# Side-chain changes in a minibinder against a SnoaL-like domain

The starting design is a helical minibinder of 74 residues, modelled against a SnoaL-like domain-containing protein.

Target sequence: MTLNTPKTWDELPPTITTYLTAHEAKDAATAITVFAPDAVVTDEGHTYRGHDSISDWLCNAASEFSFTTEFVGATTPEAGGVDVVQHLEGDFPGGTADLHFRFTLDGALITRLVIEP

Starting design: NPPESPAEFYREARNPDFLRRLRELAREQGNALHGYIVEELIKRPPTEKEAESYFKFYQILEKKKKEKEAKKKQ

The predicted pose of the binder on its target:
């Protein structure tokens, strides 16, 4: 009956913590290295397939907003993957937000990432 | 009809038709954070103090839409 198993930051695969750290630092060069060549990212219903498209997406965070991220928690669904909740604080309207980063891995590489509220 | 100032945005943020259009705009031109912001606005209308920040956010999305439309004309 345990569909979602809680995980701490230290229990996350290094692939995921590398991505999340690089994402906060806006380090696209590091972030792309953890994606499989045929990986798919979905951000608010927009889909980016493969390294070229994902690299453009990583760099497209031309920031109209400045924010920091904080790890809130993670779960590992029984179906697989890792669902990480990040808390954002910044100069966007409302000033705070919680976003889900839902990862699917194959070995040490991300094959699918879904980002949504 | 589209708000052109924070004061107009403050008033329009109570209009269901405007909120529906804003949600669509965020889905078309924004990302997950933009979507989160719009859903929070729909849950609770902005105060007058908050209206400037939300209006600037709205202007960003409209600018992205205009830029996308300009590229299609080429």

Binder helix 3 makes most of the contacts. Its A32 forms a backbone hydrogen bond to target D43 and lies against L99, I115 and E116. L33 meets the target's hydrophobic F67, L88 and F92, while H34 hydrogen-bonds to target E64. Y36 covers target A97, D98, L99 and P117, and I37 touches F92 and P93. From helix 4, Y54, F57 and I60 line the target loops bearing E64, F65 and P93. In helix 2, R27 makes a backbone hydrogen bond to target H46.

Nothing here is measured in a lab: the structures are predicted, and each effect is judged by computation. Every candidate alters one binder residue in the working design, the best so far, and is compared with it.

## G35R

What happens when G35 in helix 3 becomes arginine?

The change is predicted to strengthen binding. Glycine only grazes target E44, whereas arginine forms a salt bridge with it and rests against target P117. Binder G30 also gains a backbone hydrogen bond to target H46, and L33 reaches target F65. Placing a long, positive side chain beside an acidic one probably drives the gain. G35R enters the working design.

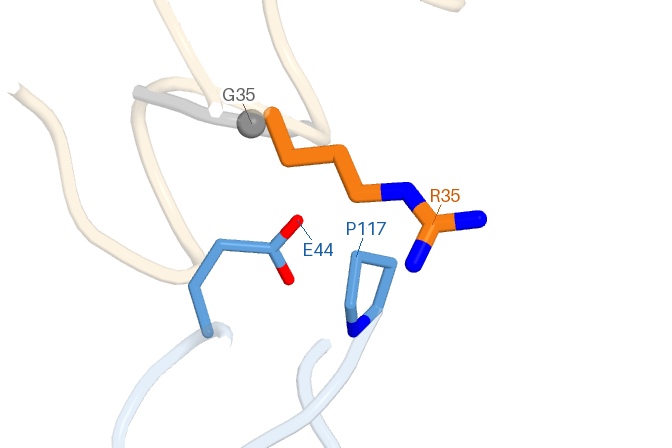
G35R with target E44 and P117; close-ups show the old side chain in gray, the new one in orange and target residues in blue. Dashes in these pictures mark polar contacts in a single prediction; the text goes by what most predictions agree on, which may be fewer bonds.

## A32Y

How does tyrosine fare in place of A32 in helix 3?

The calculation strongly disfavors it. Alanine sits against target I115 and E116 with its backbone bonded to D43, but with tyrosine the binder has no reliable predicted placement. A site that brings the backbone this close probably lacks room for a ring. Alanine stays.

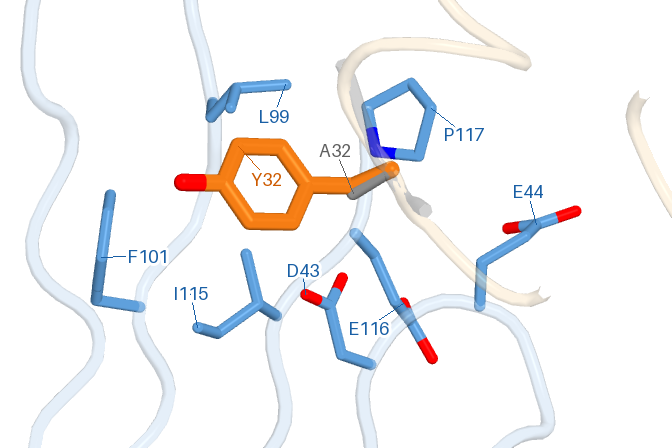
A32Y laid onto the earlier pose, with target residues including D43, L99, I115 and E116.

## F57Y

What does adding a hydroxyl to F57 in helix 4 do?

This candidate is a much poorer predicted binder. Tyrosine keeps phenylalanine's contact with target P93 and also touches F65. Binder N31 gains a hydrogen bond to target D43, while G30 loses its bond to H46. These shifts do not explain so large a drop, though a polar hydroxyl may be costly among nonpolar neighbors. F57 is retained.

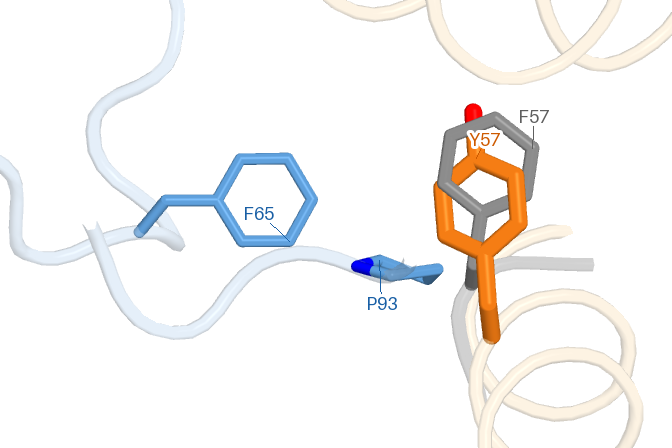
F57Y with target F65 and P93.

## N31T

What follows from replacing N31, in the loop before helix 3, with threonine?

The change is expected to enhance affinity. Asparagine only skims target D43, E44 and A61, while threonine settles against D43 and A61. Binder H34 gains contact with target A62, and the bond from G30 to target H46 is lost. The compact, branched side chain seems to fit this spot more snugly. The working design now carries G35R/N31T.

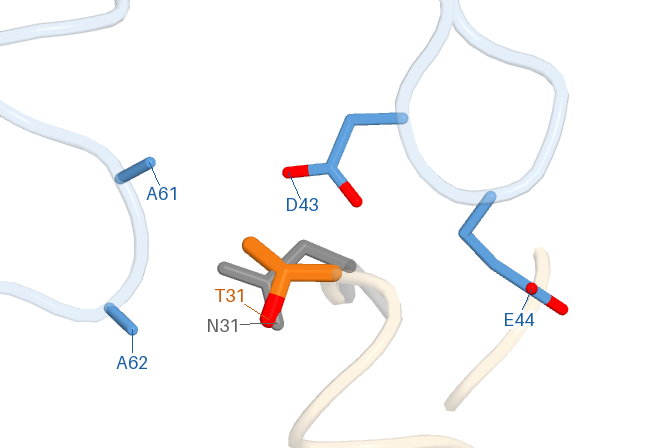
N31T with target D43, E44, A61 and A62.

## Y54V

How does the design respond to valine in place of Y54 in helix 4?

Binding is predicted to weaken sharply. Valine still touches target P93, and binder S53 and A32 pick up contacts with P93 and L99, respectively. However, binder R27 loses its backbone bond to target H46, and binder K64 loses a salt bridge to target E64. The large ring may help position the helices, which would explain such scattered losses. Tyrosine remains.

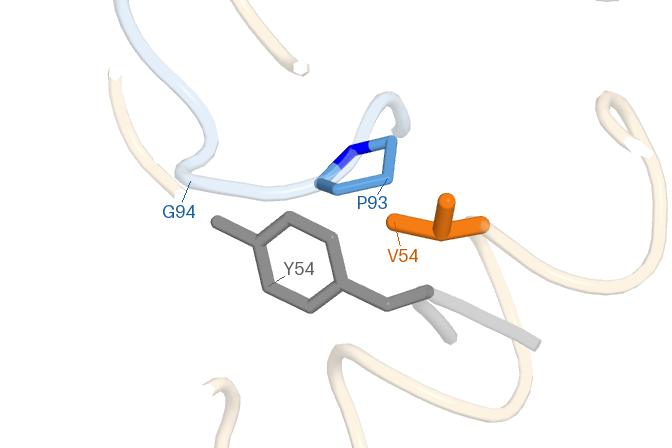
Y54V with target P93 and G94.

## I60V

What is the effect of shortening I60 in helix 4 to valine?

Predicted binding is about the same. Isoleucine rests against target E64, and valine, one carbon smaller, hardly reaches it. That contact appears to contribute little. With no clear gain, the working design keeps I60.

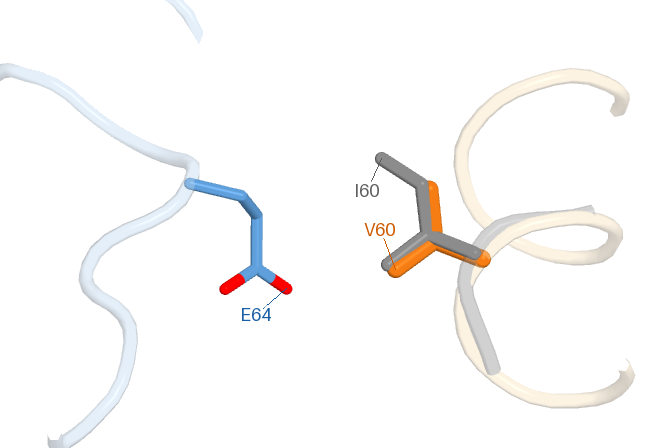
I60V with target E64.

## L33S

What happens when L33 in helix 3 becomes serine?

The candidate is far inferior by the score. Leucine nestles among target F65, F67, L88 and F92, whereas the serine variant cannot be placed on the target with confidence. A short, polar side chain would leave this hydrophobic patch unfilled, which suggests that leucine anchors the interface. It is kept.

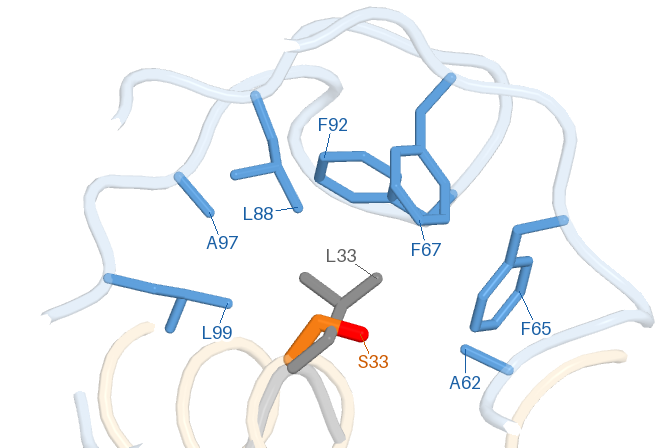
L33S laid onto the earlier pose, with target residues including F65, F67, L88 and F92.

## T31Y

What does tyrosine do in place of the loop residue T31?

It is expected to reduce affinity greatly. Threonine touches target D43 and A61; tyrosine keeps A61 but trades D43 for W57 and N60. Meanwhile, binder L33 loses target F67, and H34 loses target A62 and F65. The ring seems to win its own contacts by nudging helix 3 away from others. Threonine stays.

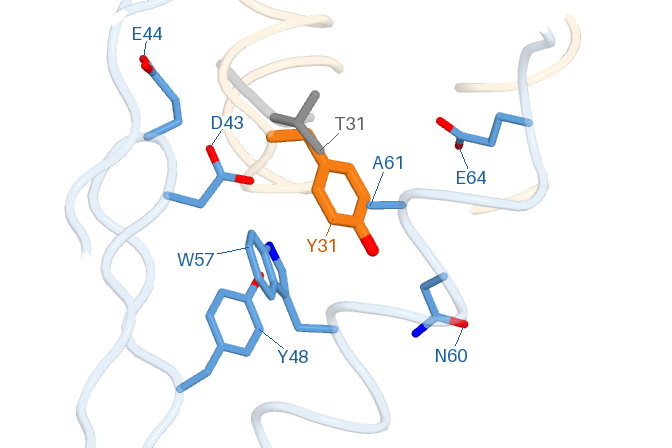
T31Y with target residues including D43, W57, N60 and A61.

## G30S

How does serine compare with G30 in the same loop?

The change is heavily disfavored by the calculation. Glycine brushes target E44 and H46, and serine makes similarly faint contact with these and D43, so the contacts offer no explanation. Glycine allows backbone angles that are costly for other residues, and this turn may need them. G30 is retained.

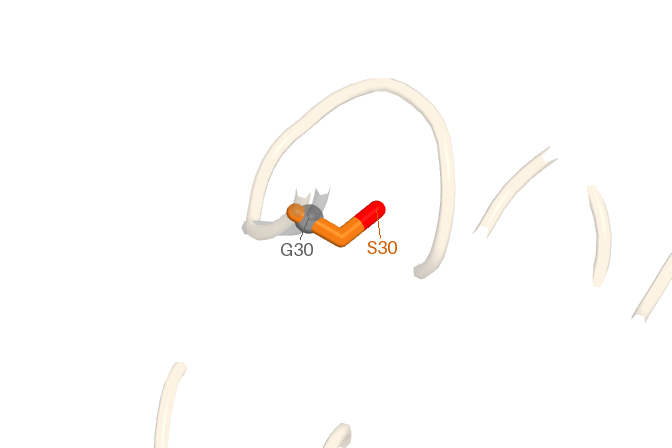
G30S, with no target residue close enough to be drawn.

## S53T

What comes of exchanging S53 in helix 4 for threonine?

The result is a far poorer predicted binder. Serine is only just in reach of target P93, but the variant is modelled in a different pose, with threonine against target L109. That contact reflects the relocation and need not be its cause. Threonine's branch may fit poorly in this helix, though the reason is uncertain. Serine stays.

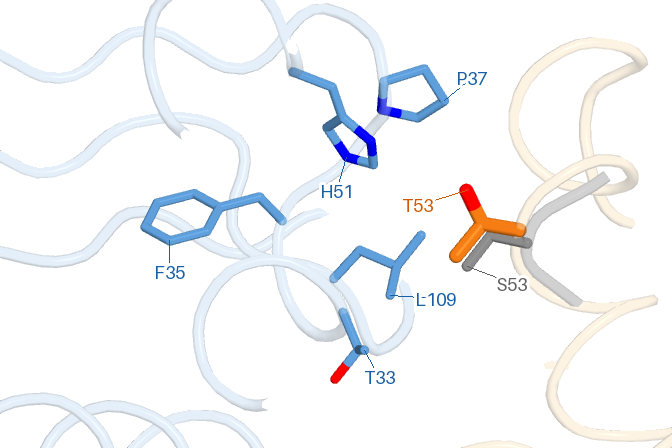
S53T, with the old binder laid onto the new pose and target T33, F35, P37, H51 and L109 drawn.

## A26H

What happens when A26 in helix 2 becomes histidine?

The change is predicted to weaken binding considerably. Alanine scarcely meets target E44, while histidine lies against it and forms a hydrogen bond. The added contact does not account for the decline. One possibility is that the ring crowds the glutamate that binder R35 also uses. Alanine is kept.

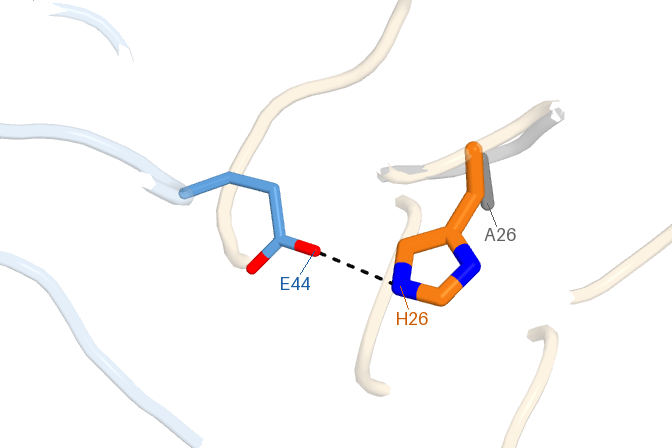
A26H with target E44.

## K63R

How does arginine fare in place of K63 in helix 4?

The calculation rates the two about equally. Neither side chain makes lasting contact with the target, and both are positive, so the interface likely sees little difference. The working design keeps lysine.

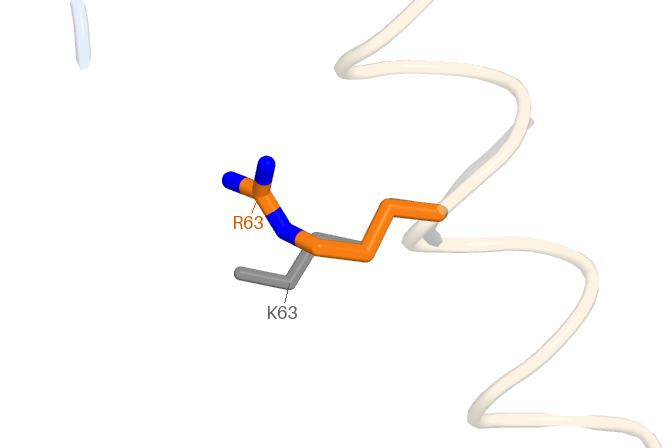
K63R, with no target residue close enough to be drawn.

## R27G

What does removing the side chain of R27 in helix 2 do?

Expected affinity is essentially unchanged. The hydrogen bond to target H46 comes from the binder's backbone, and glycine preserves it. The arginine side chain therefore seems dispensable here, but removing it brings no clear benefit, so R27 remains.

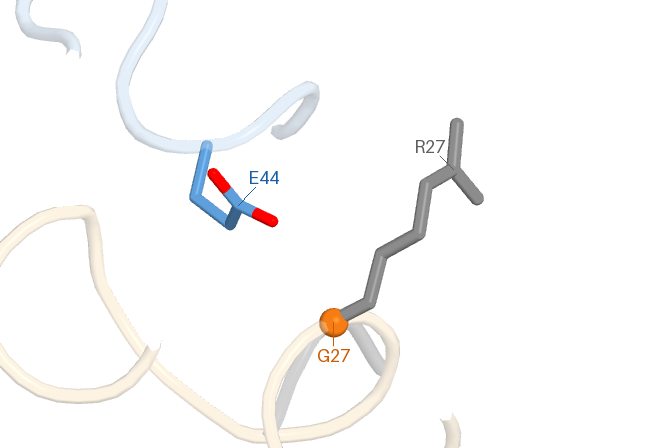
R27G with target E44.

## R35D

What follows when R35 in helix 3 becomes aspartate?

Affinity is expected to fall steeply. Arginine's salt bridge to target E44 and its contact with P117 both vanish. The binder takes a different pose, in which aspartate has no consistent partner. Repulsion from E44 is a plausible cause and fits the predicted order here: positive arginine, then neutral glycine, then negative aspartate. R35 stays.

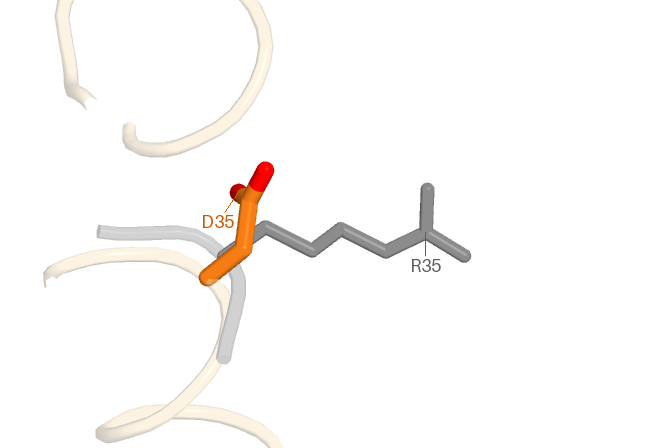
R35D, with the old binder laid onto the new pose and no target residue close enough to be drawn.

## A32S

What is the effect of serine in place of A32 in helix 3?

Predicted binding holds roughly level. Serine keeps alanine's backbone bond to target D43 and its contacts with I115 and E116. It adds hydrogen bonds to D43 and to the backbone of E44 and I115, while binder T31 loses touch with D43. The new bonds may only repay the cost of taking a hydroxyl out of water. Given the tyrosine result, small size seems to matter most. Alanine is retained.

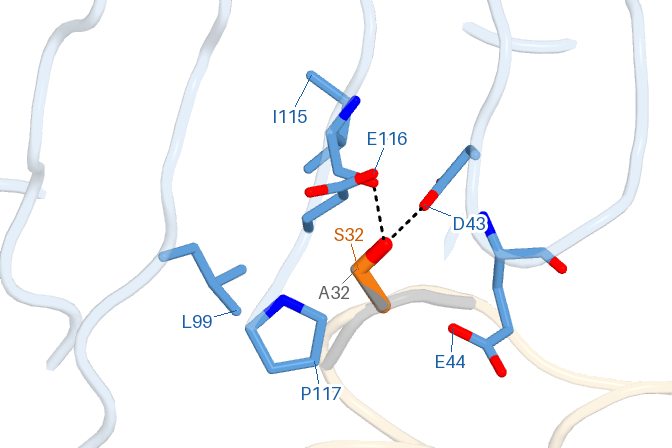
A32S with target residues including D43, E44, I115 and E116.

## A70K

How does lysine compare with A70, near the end of helix 4?

The candidate is neither superior nor inferior by the score. Neither residue engages the target persistently, so the added charge probably just faces solvent. The change is not carried forward.

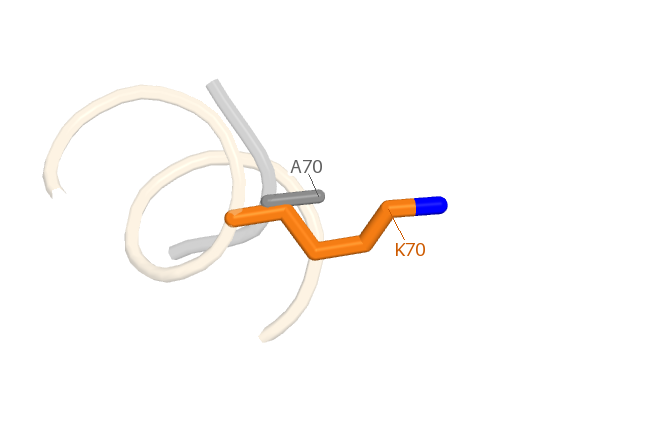
A70K, with no target residue close enough to be drawn.

## The resulting design

The best design overall is G35R/N31T. It is a much better predicted binder than the starting design, and its interface is modelled with confidence.

Final design: NPPESPAEFYREARNPDFLRRLRELAREQGTALHRYIVEELIKRPPTEKEAESYFKFYQILEKKKKEKEAKKKQ

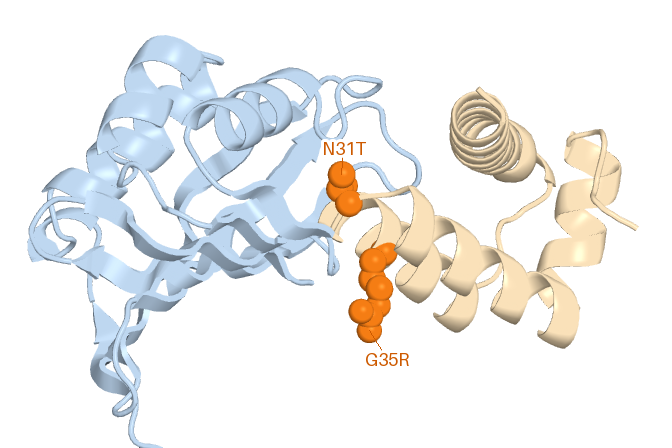
The whole final complex, with the target in pale blue, the binder in pale orange and the side chains that differ from the start as orange spheres.

## What this target wants

The predictions favor an interface built on binder helix 3 and the loop before it. Position 33 suits a hydrophobic side chain such as leucine, set among target F65, F67, L88 and F92. Position 32 needs a small one, alanine or serine, with its backbone bonded to target D43. Compact threonine is preferred at 31, beside target D43 and A61, and arginine at 35, paired with target E44. Binder H34, Y36 and I37 also make extensive contact, though their importance is untested.

In helix 4, the calculations favor keeping Y54 and F57 against target P93. They disfavor shrinking the first to valine or adding a hydroxyl to the second. Other changes to avoid are bulky rings at binder positions 26, 31 and 32, serine at 33 and negative charge at 35. G30 and S53 are best left alone despite their faint contacts, while positions 27, 60, 63 and 70 tolerate the substitutions tried. Extra hydrogen bonds alone do not ensure better predicted binding: the favored changes add contacts while leaving helix 3 seated on the hydrophobic patch.